Q: The target is a YolD-like protein from Ruminococcus, possibly just one domain of it: MSAYDRAAQFSSFNALEGYEDMVGEEAREVGQMETLTESEMEVLNQKINLIADVLEDGHYPVLKFTYFLNDSMKQGGSYVTMTERVRKIDVVGRKIQLFRTVGASKSYMELEMDKIKDISGDLVDFIE

The starting binder is a nanobody: QVQLVESGGGLVQAGGSLRLSCAASGIIFSNLPNAWYRQDPGKQRALVARITLTLRTTYDDSVKGRFTISRDNAKNTVHLQMNSLKPEDTAVYYCNAFNLLLNLHYWGQGTQVTVSS

Predicted complex (target, then binder):
């Protein structure tokens, strides 16, 4: 096997690996987190207060969250929606804890309040 | 620009009643939780009564059955009806509203309640 043949093999492997990394990262679309208006923040605050109220009464509502997820590899991120049962509001930490079932396991996930764009569902949809 | 203004405090004999009122401008009380707090000299403010968006109320154990918090949405006011007053109820009482999203309390200037024996 010539030195040329070995160099060609390494070049093909490295080029393929780099191509997949570039395509994956460049193919993902990202944007910036939106700044809520004062009116939108007031609506969101009313919804969160109502959720906190019913949690204190021992009710755990299922609600849809529009939430900003930062991209793991690029600056920025994207909005996703998730529908989950609310577990707890951490006022000091400024987080909303949701129940999450992954397979047979039960766990929690936490949403940062600053990254929530909207909350919807029967409990809160009348707030506008 | 948020302003809360308390009224209705004063001097009253033990066993008497007072009705505190709080008027708001710059916020709407029905859109967020409201409360009455008290402050004793040298101490931090302590929750007395709280009312939520759904009119759920909570009270400090020492005032249950004697005090009633209420909200008048048409007048944008919150009230504390204080019955069967005791000397221990003597304090400065503060109106409060809470913006949970911003973790921000709005306070009035306070009103003195003095209960003599």
């Amino acid at each position: 096997m010539s030195a040329y043949d070995r160099a060609a093999q390494f070049s093909s492997f490295n080029a393929l690996e780099g191509y997949e990394d570039m395509v994956g990262e460049e193919a993902r679309e990202v944007g910036q987190m939106e700044t809520l208006t004062e009116s939108e923040m007031e609506v969101l605050n009313q919804k969160i207060n109502l959720i906190a109220d019913v949690l204190e009464d021992g009710h755990y509502p299922v609600l849809k969250f529009t939430y900003f997820l930062n991209d793991s590899m690029k600056q920025g991120g994207s909005y996703v929606t998730m529908t989950e049962r609310v577990r707890k509001i951490d006022v000091v930490g400024r987080k909303i804890q949701l129940f999450r079932t992954v397979g047979a396991s039960k766990s929690y996930m936490e949403l940062e309040m600053d990254k929530i764009k909207d909350i919807s569902g029967d409990l809160v949809d009348f707030i506008e | 620009q948020v302003q809360l203004v308390e009224s209705g405090g004063g001097l009253v004999q033990a066993g008497g009643s007072l009705r505190l009122s709080c008027a708001a401008s710059g916020i709407i009380f029905s859109n967020l939780p409201n409360a009455w707090y008290r402050q004793d000299p040298g101490k931090q403010r302590a929750l007395v009564a709280r009312i939520t968006l759904t009119l759920r109320t909570t009270y400090d154990d020492s005032v249950k059955g004697r005090f009633t918090i209420s909200r008048d949405n048409a007048k944008n006011t919150v009230h504390l009806q204080m019955n069967s007053l005791k000397p221990e109820d003597t304090a400065v009482y503060y109106c409060n509203a809470f913006n949970l999203l911003l973790n921000l309390h709005y306070w009035g200037q306070g009103t003195q309640v003095t209960v003599s024996s």

Where do they meet?

A: Mainly along the target's helical stretch from M41 to D57, and at nearby V91, R94 and M113. The binder's CDR1 lies by target Q46 and N49, CDR2 faces acidic D53, E56 and D57, and CDR3 covers a largely hydrophobic patch. Numbering is sequential along each chain, not by an antibody scheme. All structures, and all verdicts on whether binding rises, falls or holds, are computed rather than measured.

Q: In CDR1, binder N31 rests against target Q46, while L32 grazes N45 and N49. Tell me whether N31R+L32A affects binding.

A: It seems to: predicted binding improves, and both replacements stay. R31 keeps the Q46 contact and its backbone hydrogen-bonds to target N49, while A32 only brushes N49. CDR2 trades side-chain bonds to target D53 for a backbone bond. The N49 bond may help, but neither replacement can be credited alone.

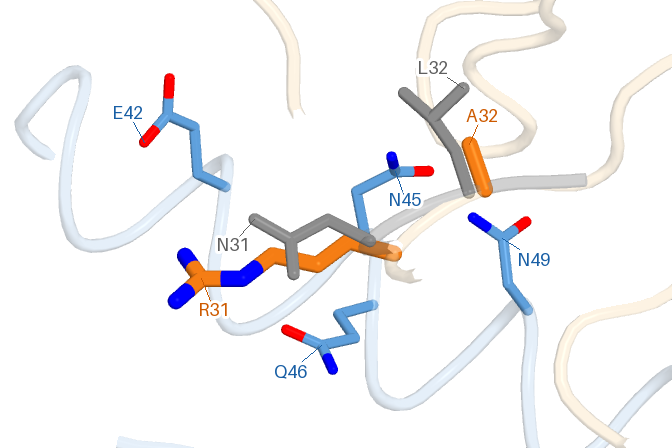
N31R+L32A near target E42, N45, Q46 and N49, with old side chains gray, new ones orange and target residues blue. The close-ups each come from a single predicted structure, whose polar contacts are dashed; a bond that most other predictions lack is treated as absent in the text.

Q: In CDR2, binder L53 touches target N49 and D53; in CDR3, N103 hardly reaches target V91 and R94. Is L53V+N103H likely to make the binder stickier?

A: Yes, likely stickier, and both carry forward. V53 sits against target N49 and L50, and H103 meets V91 and R94, hydrogen-bonding to V91's backbone. Binder T52, T54 and R56 regain their bonds to target D53. Either loop could account for the gain.

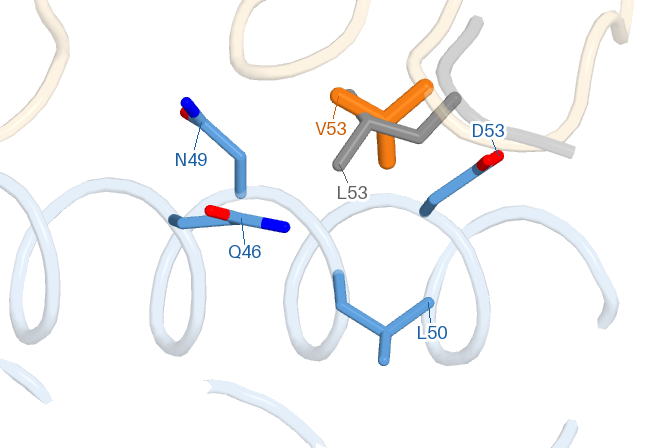
L53V with target Q46, N49, L50 and D53.

Q: Binder N99, in CDR3, only skims target N45. What does N99Q do to affinity?

A: It sharply reduces predicted affinity, so N99 stays. Q99 hydrogen-bonds to target N45, but binder H103 loses its bond to V91 and its contact with R94. The longer side chain may gain its bond by shifting the rest of the loop.

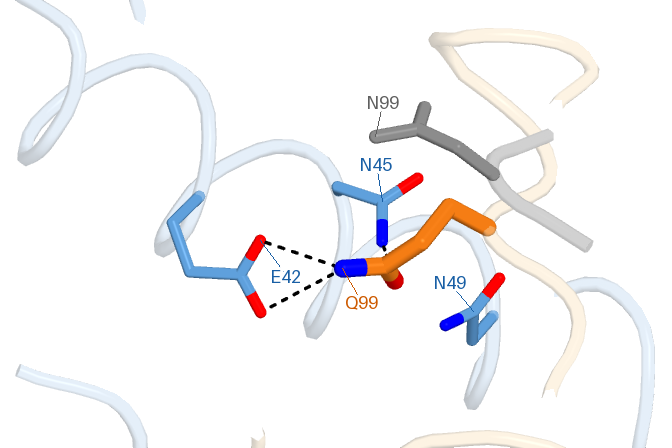
N99Q with target E42, N45 and N49.

Q: Binder A32 brushes target N49, and R56 in CDR2 forms salt bridges with D53 and D57. Tell me whether A32N+R56K affects binding.

A: It appears to: modelled binding improves, making this the best design so far. N32 hydrogen-bonds to target N45. K56 bonds to the backbone of target D53 and pairs with E56 and D57, while binder R50 loses its bridge to E56. An amide plausibly suits polar N45 better than alanine does, though the effects aren't separated.

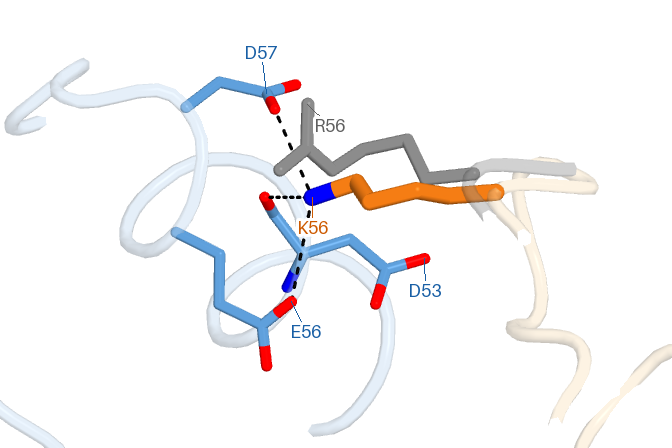
R56K with target D53, E56 and D57.

Q: Binder P33, in CDR1, leans on target N49. Is P33R likely to make it stickier?

A: Yes, stickier by prediction, and R33 is kept. It forms a salt bridge with target E56, and binder R31 adds contact with E42 and a backbone bond to N45. The charge may help, or removing proline may let the loop settle better.

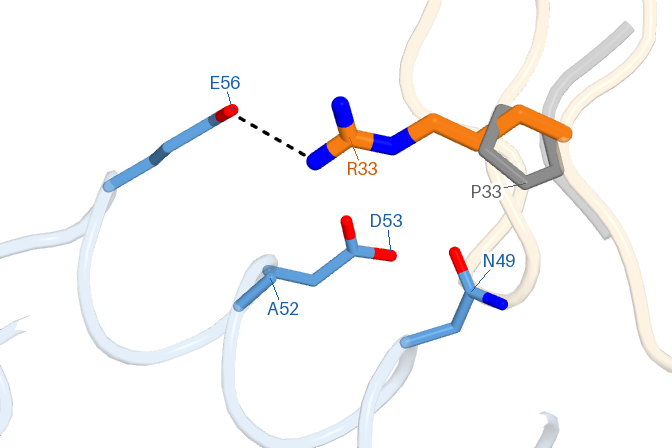
P33R with target N49, A52, D53 and E56.

Q: Binder R31 now touches target E42 and hydrogen-bonds to N45, Q46, N49 and the backbone of E128. What does R31H do to affinity?

A: It leaves predicted affinity about the same, and R31 remains. H31 retains the backbone bonds to target N45 and N49 and hydrogen-bonds to E42 and Q46. Arginine's reach to E128 seems dispensable when another polar side chain fits here.

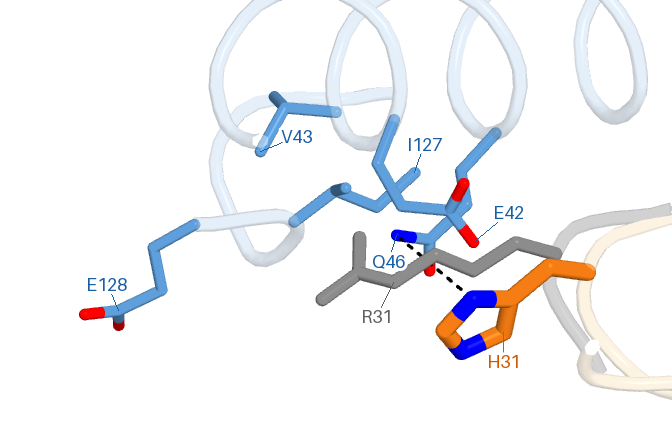
R31H with target E42, V43, Q46, I127 and E128.

Q: Binder R31 has that polar network, and H103 bonds to target V91 while touching V92 and R94. Tell me whether R31Y+H103W affects binding.

A: It seems to: predicted binding weakens greatly, and neither is kept. Y31 lies against target Q46, F126 and I127 without the hydrogen bonds. W103 touches V91 and V92 but loses the V91 bond and R94. Binder T54 and K56 also lose bonds to target D53. The larger rings may displace the binder, though either could be responsible.

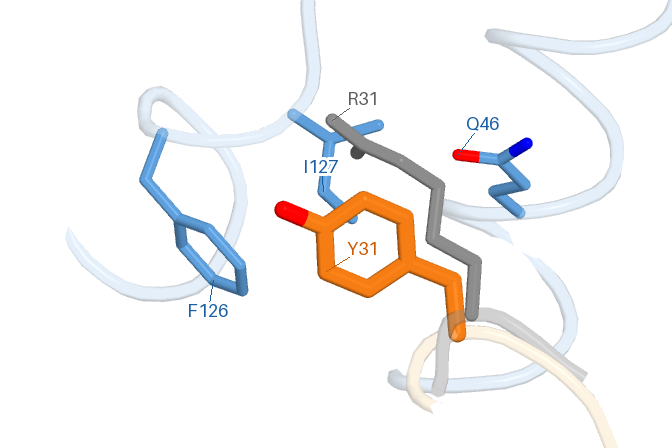
R31Y with target Q46, F126 and I127, the old binder laid onto the new pose.

Q: Binder R33 pairs with target E56. Is R33K likely to make the binder stickier?

A: No, likely unchanged, so R33 stays. K33 only grazes target N49, A52 and D53, with no salt bridge. That bridge therefore looks unnecessary; the earlier gain may reflect losing proline or having positive charge nearby.

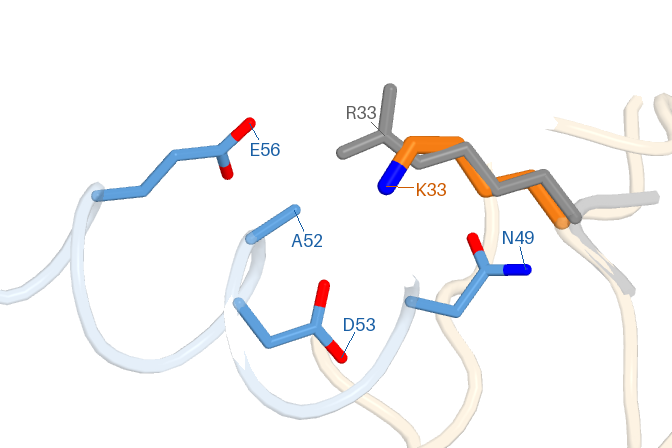
R33K with target N49, A52, D53 and E56.

Q: Binder R31 bonds along the helix, and L101 in CDR3 nestles among target M41, L44, N45 and M113. What does R31L+L101Y do to affinity?

A: It greatly reduces expected affinity, and the pair is dropped. L31 retains only the contact with target Q46 and the backbone bond to N49. Y101 keeps leucine's contacts and adds I48, yet binder T54 and K56 lose bonds to target D53. Lost polarity at 31 or extra bulk at 101 could be the cause.

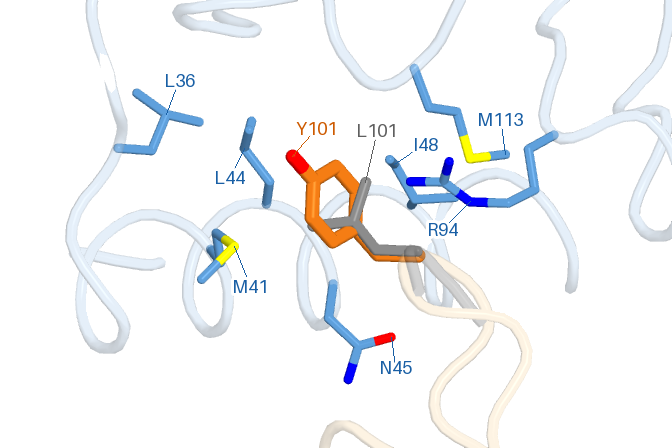
L101Y with target L36, M41, L44, N45, I48, R94 and M113.

Q: Binder L100, in CDR3, sits against target N49, V91 and M113, its backbone bonded to N45. Tell me whether L100F affects binding.

A: It appears to: computed binding weakens, so L100 stays. F100 gains target I48 and A52 but gives up M113. The flat ring may fit this hydrophobic spot less well than branched leucine.

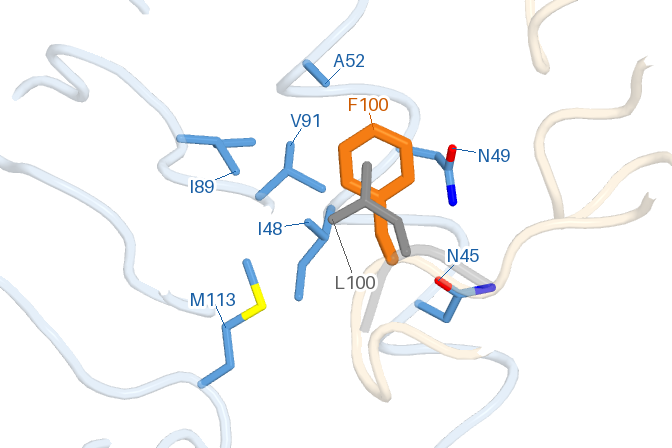
L100F with target N45, I48, N49, A52, I89, V91 and M113.

Q: Binder K56 bonds to the backbone of target D53 and pairs with D57. Is K56I likely to make it stickier?

A: No, likely about the same, and K56 remains. I56 simply rests on target D53. Both polar bonds go at little apparent cost, perhaps because water competes for them at the edge of the site.

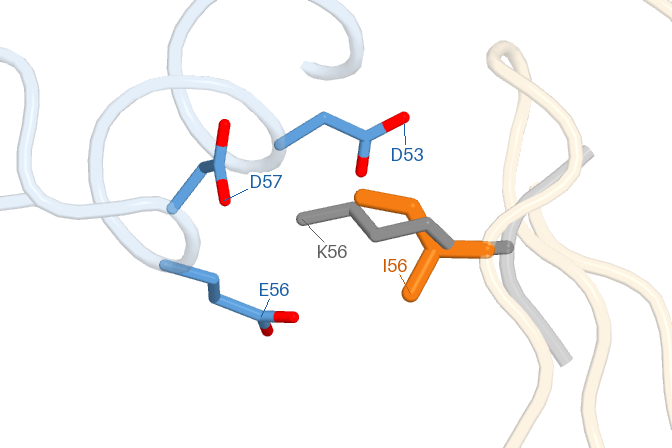
K56I with target D53, E56 and D57.

Q: Return to binder R31, with its helix bonds, and L101, among target M41, L44, N45 and M113. What does R31L+L101I do to affinity?

A: Predicted affinity falls steeply, and both are discarded. L31 touches only target Q46. I101 picks up I48 but loses M41 and M113, and binder T52, T54 and K56 lose bonds to target D53. Isoleucine's earlier branch may fit poorly, but both designs that change 101 also carry R31L, which could explain both losses.

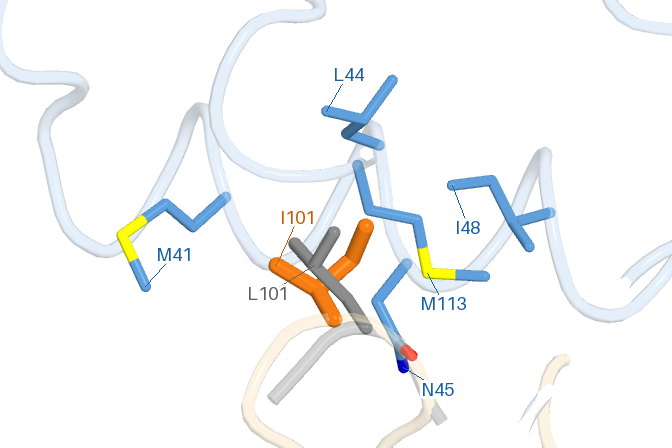
L101I with target M41, L44, N45, I48 and M113.

Q: Binder R33 bridges to target E56, and T54 in CDR2 bonds to D53 through side chain and backbone. Tell me whether R33H+T54H affects binding.

A: It seems to: modelled binding is much weaker, so neither stays. H33 hardly touches target N49. H54 meets L50 and keeps only the backbone bond to D53. Since K33 manages without the bridge, losing threonine's hydroxyl is a plausible cause, though H33 may contribute.

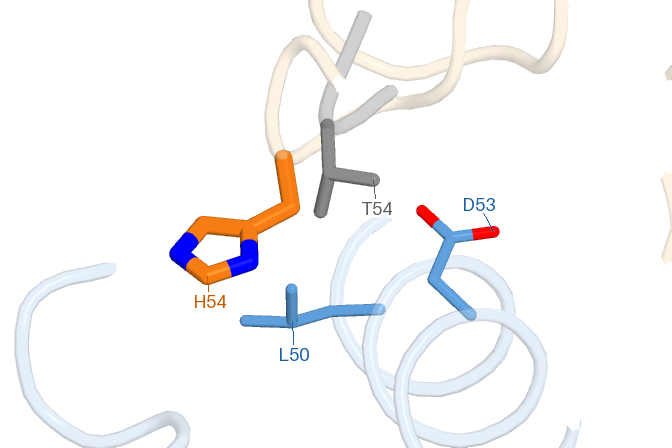
T54H with target L50 and D53.

Q: Binder R31 bonds along the helix, and L100 contacts target N49, V91 and M113. Is R31Q+L100N likely to make it stickier?

A: No, likely far less sticky, and the pair is set aside. The predicted placement is too uncertain to describe new contacts. A polar amide would be expected to suit the hydrophobic patch poorly, but R31Q may share the responsibility.

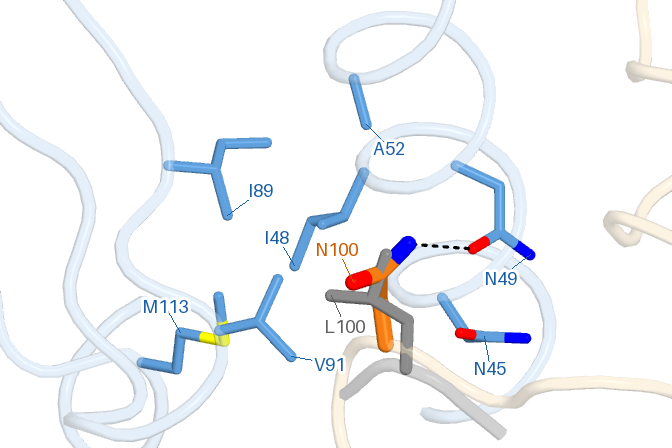
L100N with target N45, I48, N49, A52, I89, V91 and M113.

Q: Binder R31 reaches from target E42 to E128, and R33 pairs with E56. What does R31N+R33S do to affinity?

A: It lowers predicted affinity, and both arginines stay. N31 holds only target Q46 and the backbone bond to N49, S33 skims N49, and binder L100 loses V91. Shorter, uncharged side chains may engage this acidic surface less well.

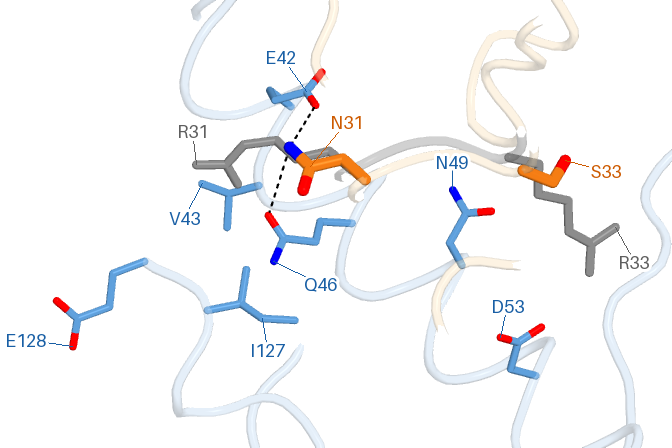
R31N+R33S with target E42, V43, Q46, N49, D53, I127 and E128.

Q: Which design is best overall?

A: The one carrying N31R+L32N+P33R+L53V+R56K+N103H. It is predicted to bind far better than the start, with a confidently modelled interface. Its sequence is: QVQLVESGGGLVQAGGSLRLSCAASGIIFSRNRNAWYRQDPGKQRALVARITVTLKTTYDDSVKGRFTISRDNAKNTVHLQMNSLKPEDTAVYYCNAFNLLLHLHYWGQGTQVTVSS

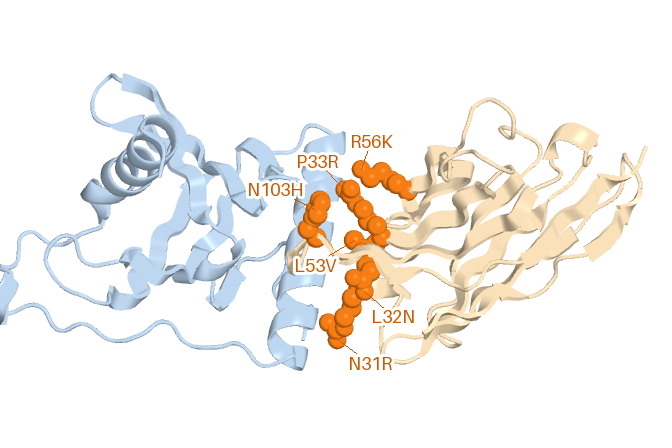
The final complex, with the target pale blue, the binder pale orange and side chains that differ from the start as orange spheres.

Q: What does this target want from a binder?

A: The predictions favor a hydrophobic CDR3 beside polar CDR1 and CDR2 contacts. Binder L100 and L101 cover target M41, L44, V91 and M113, with F98 and H103 also at V91. CDR1 does best with arginine or histidine at 31, N32 facing target N45, and arginine or lysine at 33. In CDR2, T52 and T54 offer hydroxyls to target D53 beside a compact V53, while 56 tolerates lysine or isoleucine.

They disfavor glutamine at binder 99 and phenylalanine at 100. Less certainly, since these come only in pairs, they argue against leucine or tyrosine at 31, histidine at 54, asparagine at 100, replacing L101, and tryptophan at 103. A new contact is not enough if the neighboring residues lose theirs.